Target, an adhesin domain-containing protein from Microbacterium imperiale: MCVAGVVALRGSDTDLSFSGECDRVEIEGAGLDVDLSDARVATVVVRGDRIEVDLADVDALEVTGQAADIDADMIGSLSVAGDRNVVDGDEISAVSVSGNDNRVHADRLGSVEQAGDRNDIRPD

Starting binder, a nanobody numbered sequentially along its chain: DVQLQASGGGSVQAGGSLRLSCVASQNINSFQVLGWYRQVPGSQRERVALIVGSYISYAGSVEGRFTISRDNAKNSIYLQMNNLKPEDSAVYYCRAFNGVLYWGQGTQVTVSS

Predicted structure:
């Protein structure tokens, strides 16, 4: 349910999903399995721990939690400011990572800016 | 506050070409993502082509046939569409994102076989 351009998905240890159009999806919690593969969204924000997300295309993806596992078709701008997060996509146009032990792989990978340690950011 | 004015649609025979234009009411350098989407009646809008900084992305169905470009001095983005097919018939929308999402009005493209 998209309210004023925002869907808020919150919880712990559960499966959530959204399909349809919305400008922004905010995901917050722990142990979530979120299916957005049939959604048309501009911004996705992931905050919390052990959150798994399936996406199609997104203009901006922000990850500020830990141990997220995110699959997407296309990501415009990716920002990762946490640890042990994994992001896989077919295409990621711009990446900014400022945490540790993150993995970002894509078939096509654009620009990369990184700080922090032990990050693995490269094309597949 | 931000307005996007799209133009250039029309009717063309298969194999033909069209060029779409979209003029923004403010400096397009302020947008993270610029691009074109299209919609066939009864379907969702689908991505056609995007510009993200210096990086350009195309949907697989149009790659090699369509070219997106920008002219910052004119606050405009363009979509050159070559070798058009009937399945390219749709309403084409320009779209800009800077943390807030803006859509232009659509322009109809009709490709007859």
């Amino acid at each position: 349910m998209c309210v004023a351009g925002v869907v808020a998905l919150r919880g712990s240890d559960t499966d959530l999903s959204f399909s349809g159009e919305c400008d922004r999806v905010e995901i917050e919690g722990a142990g979530l399995d979120v299916d957005l593969s049939d959604a048309r969204v501009a911004t996705v924000v992931v905050r919390g721990d052990r959150i798994e997300v399936d996406l199609a295309d997104v203009d901006a993806l922000e990850v500020t939690g830990q141990a997220a596992d995110i699959d997407a078709d296309m990501i415009g701008s990716l920002s990762v400011a946490g640890d042990r997060n994994v992001v896989d996509g077919d295409e990621i146009s711009a990446v900014s990572v400022s945490g540790n032990d993150n993995r970002v792989h894509a078939d096509r990978l654009g620009s990369v800016e990184q700080a922090g340690d032990r990050n693995d950011i490269r094309p597949d | 506050d931000v307005q996007l004015q799209a133009s250039g649609g029309g009717s063309v025979q298969a194999g033909g070409s069209l060029r779409l234009s979209c003029v923004a009411s403010q400096n397009i350098n302020s947008f993270q993502v610029l691009g074109w989407y299209r919609q066939v009646p009864g379907s969702q809008r689908e991505r056609v082509a995007l510009i993200v900084g210096s990086y350009i992305s195309y949907a697989g169905s149009v790659e090699g046939r369509f070219t997106i470009s920008r002219d910052n001095a004119k606050n405009s983005i363009y979509l050159q569409m070559n070798n058009l097919k009937p399945e390219d018939s749709a309403v084409y929308y320009c779209r800009a994102f800077n943390g807030v999402l803006y859509w232009g009005q659509g322009t109809q493209v009709t490709v007859s076989s």

All structures and binding effects described here are predicted by computation rather than measured in a laboratory.

## Variant 1

Does Tyr55Gly/Leu101Ser damage the starting binder's interface with the target?

Yes, predicted binding suffers greatly. Binder Tyr55, in CDR2, hydrogen-bonds to target Glu91 and lies against Glu91, Ser93 and Gly110, while binder Leu101, in CDR3, touches target Ala42. Shrinking both probably removes too much contact, but the variant cannot be placed reliably, and neither substitution can be blamed alone. The starting design remains the template, the best design so far, on which the next variant is built.

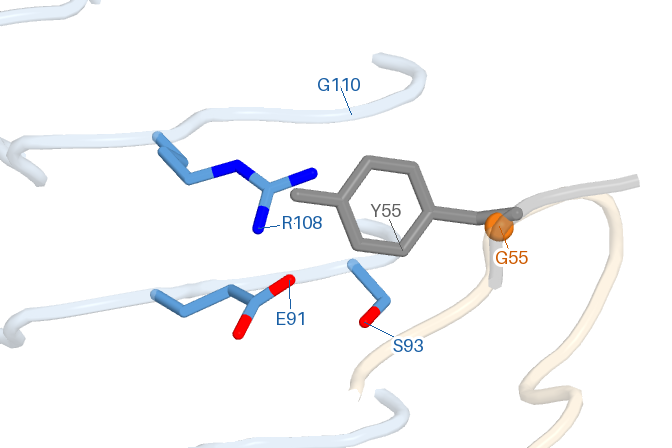
Tyr55Gly on the template's pose near target Glu91, Ser93, Arg108 and Gly110, with the old side chain gray, the new one orange and target residues blue. Each close-up shows one of several predicted models, with close polar atoms joined by dashes; only those that persist from model to model count as bonds in the text.

## Variant 2

Would Ser57Tyr hurt how the binder sticks to the target?

Yes, it is predicted to hurt badly. Binder Ser57, in CDR2, hydrogen-bonds to target Glu91. Tyrosine carries its hydroxyl much farther out, on a ring that may not fit, though no dependable pose emerges to confirm this. Serine stays.

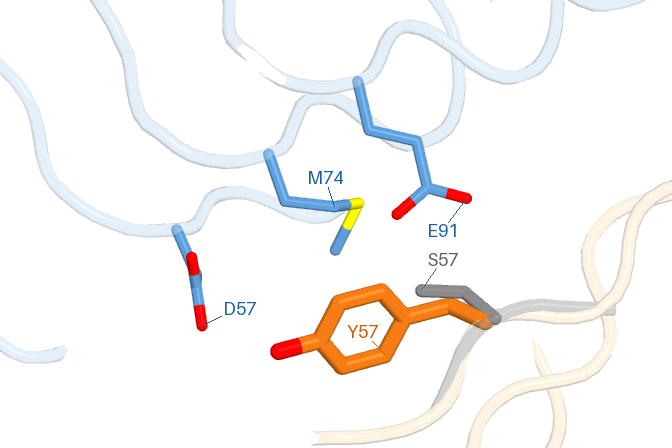
Ser57Tyr on the template's pose, near target Asp57, Met74 and Glu91.

## Variant 3

In which direction does Leu101Val push binding?

Sharply upward, by prediction. Leucine rests against target Ala42, whereas valine only grazes target Asp23, Ala42 and Asp59. These light contacts do not explain so large a gain; perhaps the shorter, beta-branched side chain lets CDR3 settle more comfortably. Val101 enters the template.

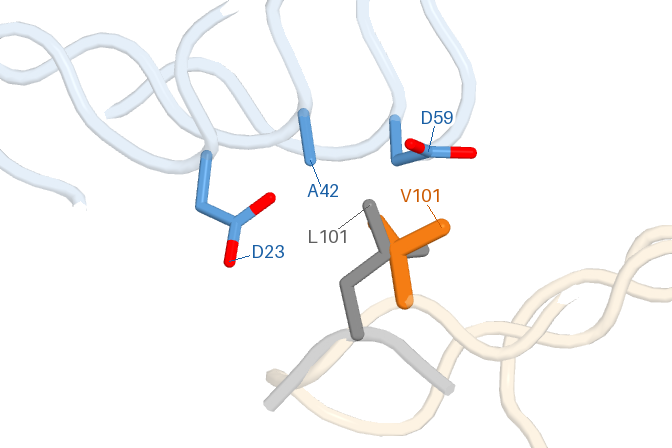
Leu101Val beside target Asp23, Ala42 and Asp59.

## Variant 4

Is the Val33Thr/Tyr55Phe version a better binder than the template?

Yes, it is predicted to be the better binder. In CDR1, Thr33 touches target Asp59 more lightly than valine does. Binder Phe55 gives up tyrosine's hydrogen bond to target Glu91, but its ring lies against Glu91 and Arg108 as well as Ser93 and Gly110.

Elsewhere, binder Gln32 gains hydrogen bonds to target Ser77 and the Asp59 backbone, and the binder's Ile56 backbone gains one to target Arg108. Binder Arg47 and Leu50 leave target Met74, and binder Glu63 loses a salt bridge to target Arg108. The gains apparently outweigh the losses, though the credit cannot be divided. Both substitutions are kept.

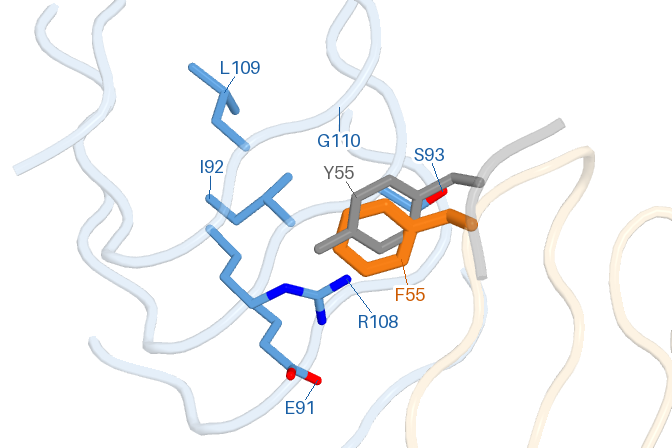
Tyr55Phe beside target Glu91, Ser93, Arg108 and Gly110.

## Variant 5

Does Phe97Val improve complementarity at the interface?

No, modelled binding worsens greatly, and the binder's placement becomes uncertain. Binder Phe97, in CDR3, covers target Ala42, Asp59 and Ala60. Small alanine side chains offer a shallow surface suited to a broad ring, which valine probably cannot span. Phe97 stays.

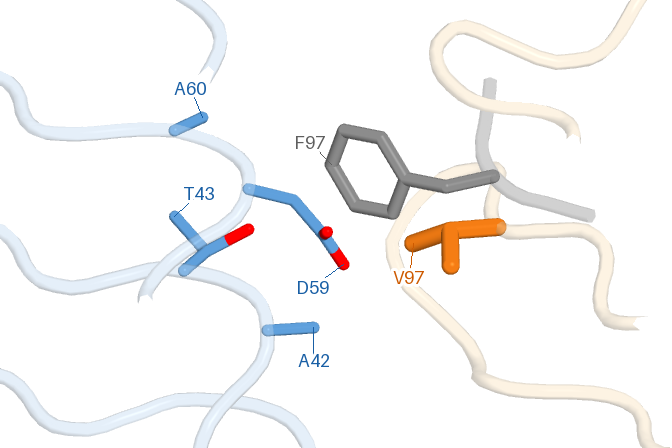
Phe97Val beside target Ala42, Thr43, Asp59 and Ala60.

## Variant 6

How does Val52Ile change affinity for the target?

It is predicted to raise it. In CDR2, valine touches target Gly76 and Ser93, while isoleucine here touches only Ser93. Binder Gln44, in the framework, switches its hydrogen bond from target Arg40 to the Asp38 backbone. The extra carbon may fill space better, but the contacts offer no clear explanation. Ile52 joins the template.

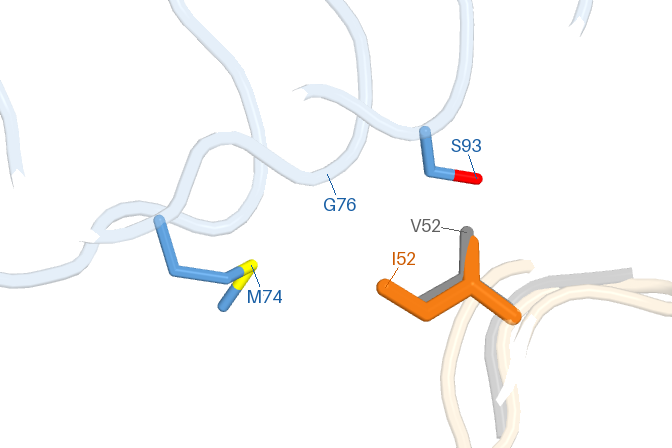
Val52Ile beside target Met74, Gly76 and Ser93.

## Variant 7

Does Phe55Tyr/Phe97Met damage the interface?

Yes, binding is expected to suffer severely, and no trustworthy complex forms in the model. Position 55 regains a hydroxyl near target Glu91, while a flexible chain replaces the ring over target Ala42, Asp59 and Ala60. Since earlier templates dock with tyrosine, methionine is the likelier cause, although it is not tested alone. Neither is kept.

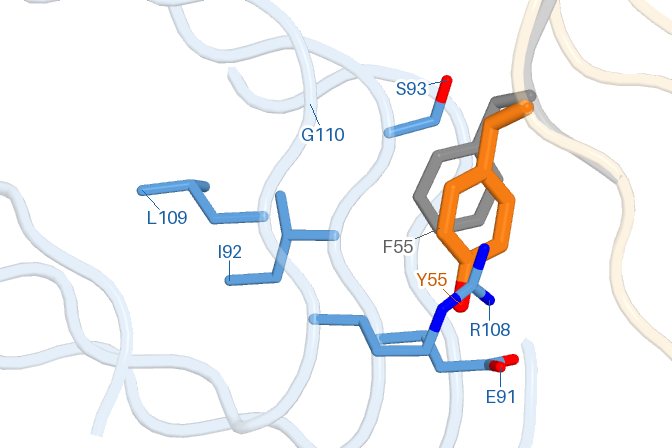
Phe55Tyr on the template's pose, near target Glu91, Ser93, Arg108 and Gly110.

## Variant 8

Would Leu34Ile/Asn98Asp hurt the binder's hold on the target?

No, it is actually predicted to help. Neither position 34 in CDR1 nor position 98 in CDR3 touches the target consistently, before or after, so contacts do not explain the gain. One or both may influence loop shape. The pair is carried forward.

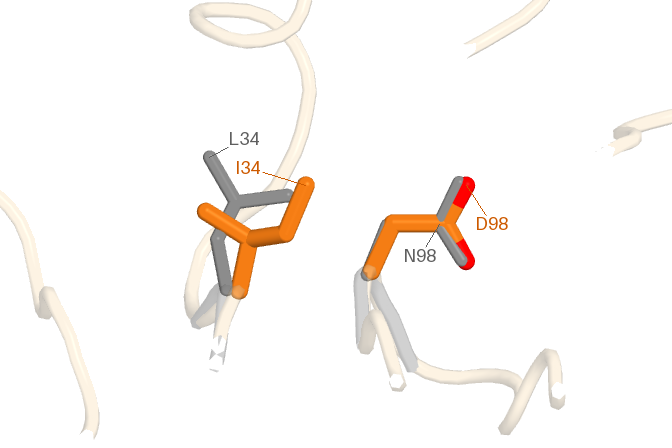
Leu34Ile/Asn98Asp, with no target residue close enough to be drawn.

## Variant 9

Which way does Ile52Gly/Arg95Tyr push binding?

Steeply downward in the prediction, with no reliable docking. In the template, binder Ile52 rests on target Gly76 and Ser93, and binder Arg95, in CDR3, forms a salt bridge with target Asp59. Glycine removes a side chain and tyrosine removes a charge, so either could be responsible. The template stands.

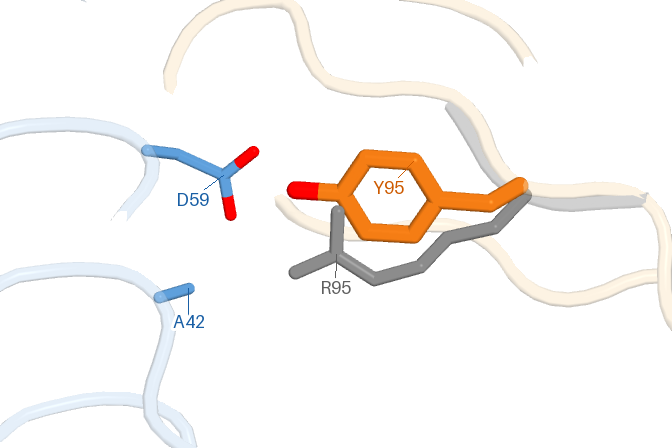
Arg95Tyr on the template's pose, near target Ala42 and Asp59.

## Variant 10

Is the Ser57Leu version a better binder than the template?

No, it is computed to be a poorer one. Leucine touches target Met74 and Glu91 but cannot make serine's hydrogen bond to Glu91. Among other shifts, the binder's Ile56 backbone loses its bond to target Arg108, while new bonds form to target Asp59 and Ser93. Together with Ser57Tyr, this suggests that a small polar side chain best suits the neighboring carboxylate. Serine is retained.

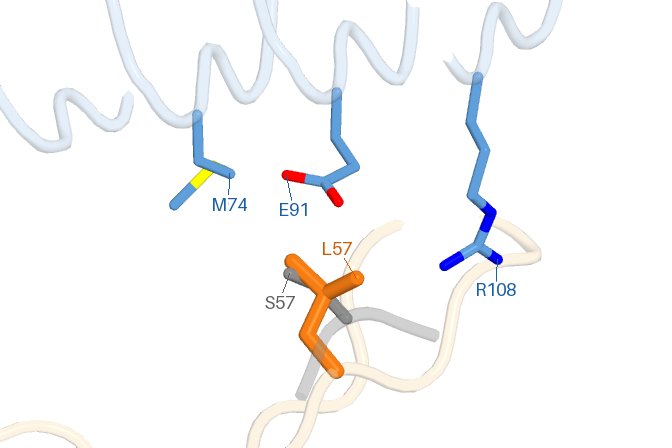
Ser57Leu beside target Met74, Glu91 and Arg108.

## Variant 11

Does Phe55Leu improve the fit to the target?

No, predicted binding becomes far worse. Leucine still touches target Ser93 and Gly110 but no longer reaches Glu91 or Arg108. Both side chains are hydrophobic, so what seems to matter is the breadth of the ring, which can lie along those long charged residues. Phe55 stays.

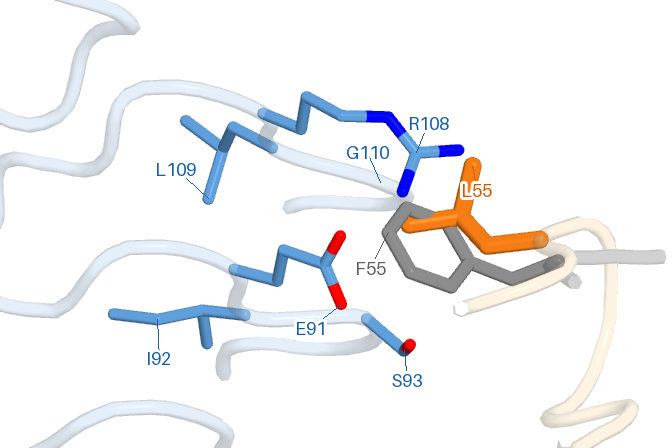
Phe55Leu beside target Glu91, Ser93, Arg108 and Gly110.

## Variant 12

What does Phe55Tyr/Phe97Gln do to affinity?

It is expected to lower it greatly, and the variant finds no convincing pose. Tyrosine again adds a hydroxyl near target Glu91, while polar glutamine seems a poor replacement for a ring over target Ala42 and Ala60. Their effects cannot be separated, but the result echoes Phe97Val. Both are discarded.

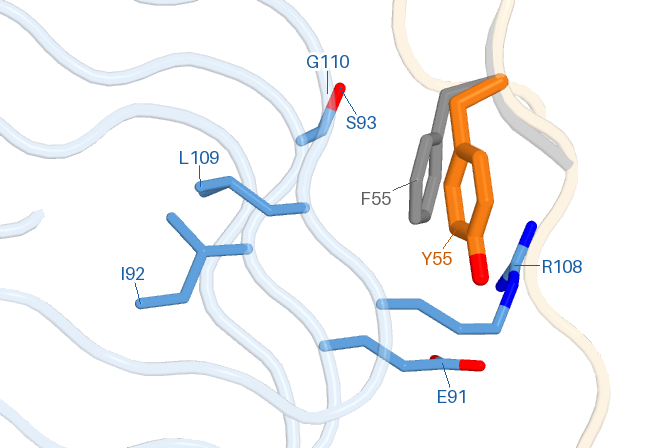
Phe55Tyr overlaid on the template's pose, with target Glu91, Ser93, Arg108 and Gly110.

## Variant 13

Does Val101Thr harm the interface?

Yes, modelled binding suffers. Valine rests against target Asp23, and the similarly shaped threonine hydrogen-bonds to it, while binder Arg47 loses its packing against target Asp57. The new bond may not repay the cost of stripping water from both polar groups. Valine remains.

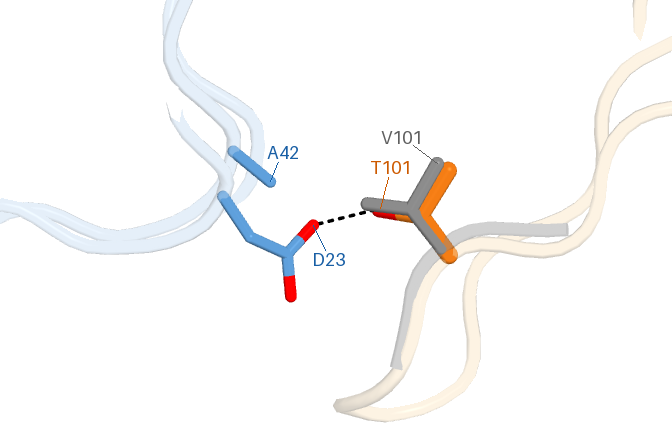
Val101Thr beside target Asp23 and Ala42.

## Variant 14

Would Val101Arg hurt how the binder sticks?

Yes, it is predicted to hurt. Where valine simply touches target Asp23, arginine forms salt bridges with target Glu21 and Asp23 and also reaches Ala42. These richer contacts do not explain the decline. Immobilizing and desolvating a long charged side chain may cost more than the bridges return. The template is unchanged.

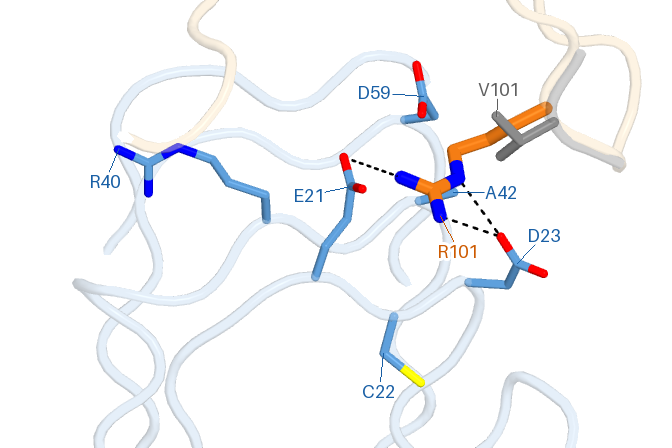
Val101Arg near target Glu21, Asp23, Arg40 and Ala42.

## Variant 15

In which direction does Phe97Glu move binding?

Far downward, by prediction, leaving no credible bound arrangement. The ring covering target Ala42, Asp59 and Ala60 gives way to a negative charge that Asp59 would probably repel. Since uncharged valine also fares badly, losing the ring may be enough. Phenylalanine is retained.

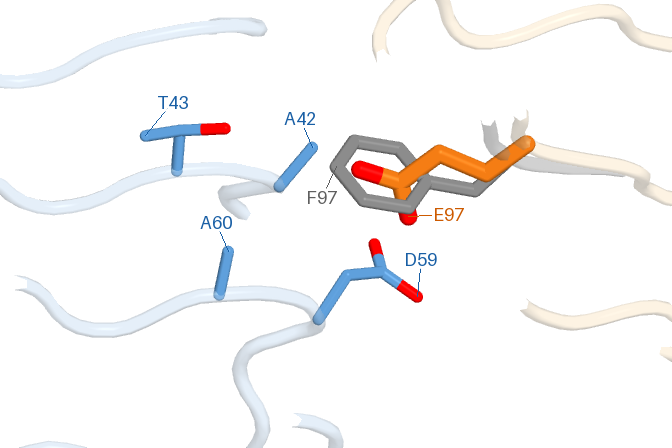
Phe97Glu on the template's pose, near target Ala42, Thr43, Asp59 and Ala60.

## Variant 16

Does the Ile52Val/Val101Ala version bind better than the template?

No, it is modelled as a poorer binder. Binder Val52 keeps contact with target Gly76 and Ser93, and its backbone adds a hydrogen bond to Ser93. Binder Ala101 loses valine's contact with target Asp23 and only brushes Ala42. Reversing the helpful Val52Ile probably costs something, and alanine may be too short, but their shares are unknown. Neither is adopted.

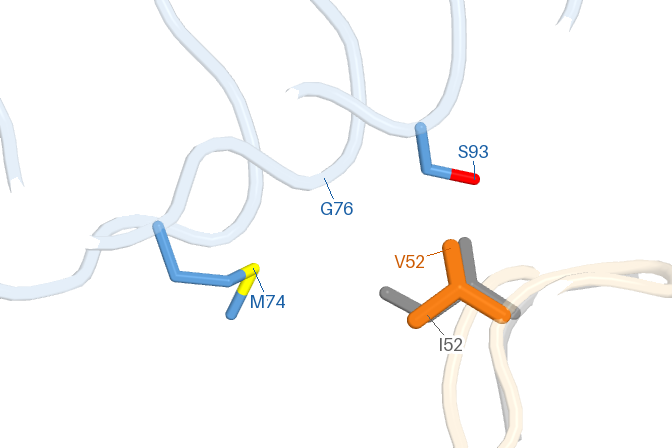
Ile52Val beside target Met74, Gly76 and Ser93.

## Variant 17

Does Gln32Thr improve complementarity with the target?

No, computed binding worsens greatly. Binder Gln32 reaches from CDR1 to hydrogen-bond with target Ser77 and the Asp59 backbone. Threonine, presumably too short, makes no lasting contact. Other contacts rearrange, including a new bond from binder Thr33 to target Asp59, but apparently do not compensate. Gln32 stays.

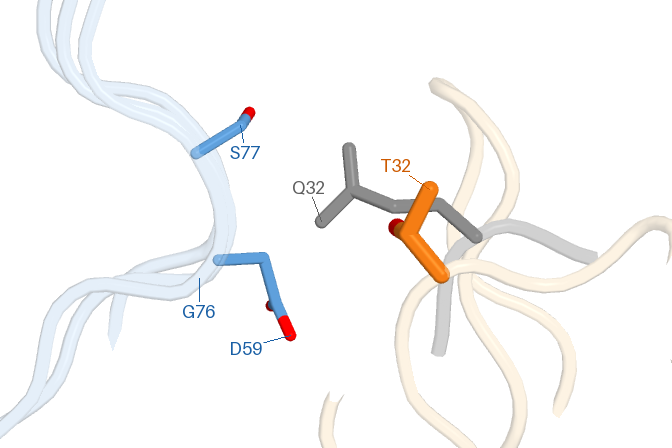
Gln32Thr near target Asp59, Gly76 and Ser77.

## Variant 18

How does Gln32Thr/Arg95His change affinity?

Predicted affinity falls sharply. Glutamine's hydrogen bonds disappear again, and histidine, shorter than arginine and mostly neutral, replaces the salt bridge to target Asp59 with a hydrogen bond. Binder Tyr37 and Trp103 gain contact with target Arg40 without rescuing the design. Gln32Thr alone gives a large loss, so histidine's own cost is uncertain. The pair is dropped.

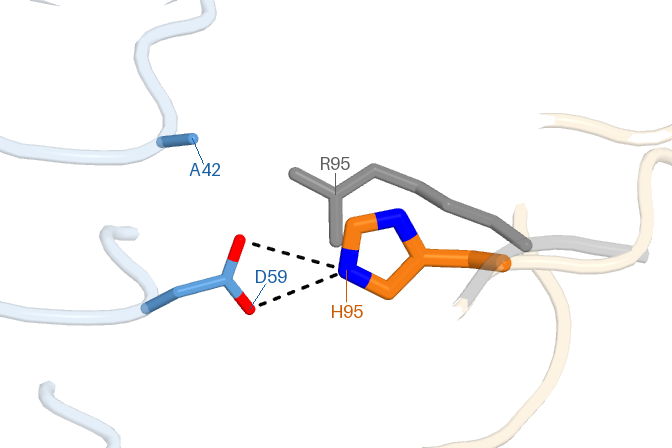
Arg95His beside target Ala42 and Asp59.

## Variant 19

Does Asn29Asp/Phe55Leu damage the interface?

Yes, binding is predicted to suffer greatly. Binder position 29, in CDR1, has no stable target contact with either side chain. Binder Leu55 again misses target Glu91 and Arg108, and framework contacts with target Gly20, Asp38 and Asp57 are lost. Given its effect alone, Phe55Leu probably accounts for the decline. The template stands.

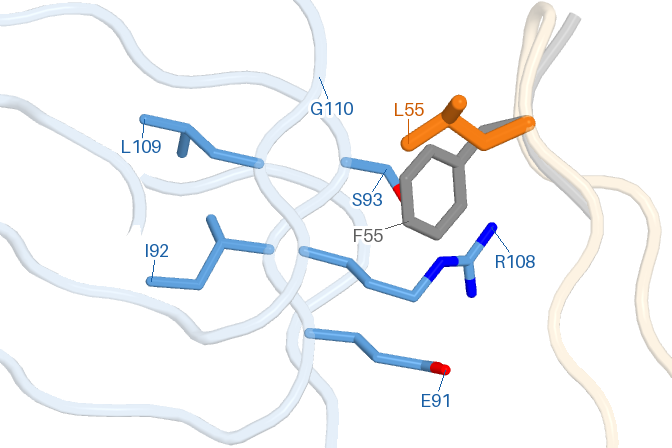
Phe55Leu with target Glu91, Ser93, Arg108 and Gly110.

## The resulting design

The best design carries Val33Thr/Leu34Ile/Val52Ile/Tyr55Phe/Asn98Asp/Leu101Val. It is predicted to bind far better than the starting nanobody, and its interface is modelled with confidence.

Its sequence: DVQLQASGGGSVQAGGSLRLSCVASQNINSFQTIGWYRQVPGSQRERVALIIGSFISYAGSVEGRFTISRDNAKNSIYLQMNNLKPEDSAVYYCRAFDGVVYWGQGTQVTVSS

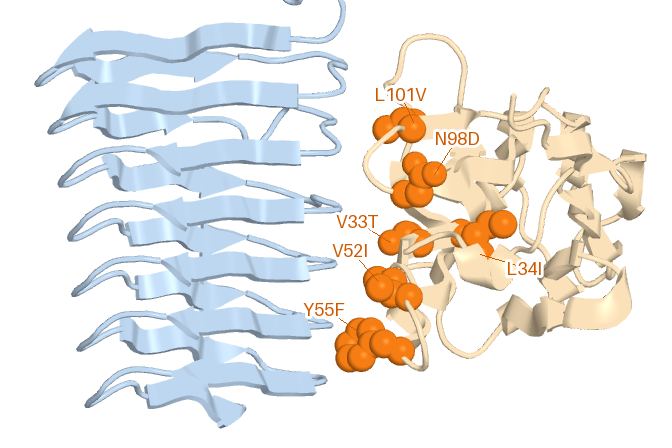
The whole final complex, with the target pale blue, the binder pale orange and side chains that differ from the start as orange spheres.

## What this target wants

The predictions favor aromatic rings at two binder positions: Phe97 over target Ala42, Asp59 and Ala60, and Phe55 across target Glu91, Ser93, Arg108 and Gly110. Around them, they favor polar side chains of suitable reach: long Gln32 for target Ser77 and the Asp59 backbone, and small Ser57 for target Glu91. Binder Arg95 pairs with target Asp59 and looks worth keeping, although it is never changed alone.

Nonpolar, beta-branched side chains do best at binder positions 52 and 101, with isoleucine by target Gly76 and Ser93 and valine by target Asp23. The framework also takes part in the modelled interface. Binder Arg45, Glu46 and Arg47 form salt bridges with target Glu21, Arg40 and Asp57, respectively, and binder Gln44 hydrogen-bonds to target Gly20 and Asp38, though no variant tests these positions.

The predictions disfavor removing either ring, shortening Gln32, enlarging Ser57, or making Val101 longer or more polar. Although this face of the target is rich in acidic residues, an added hydrogen bond or salt bridge to them does not by itself improve predicted binding.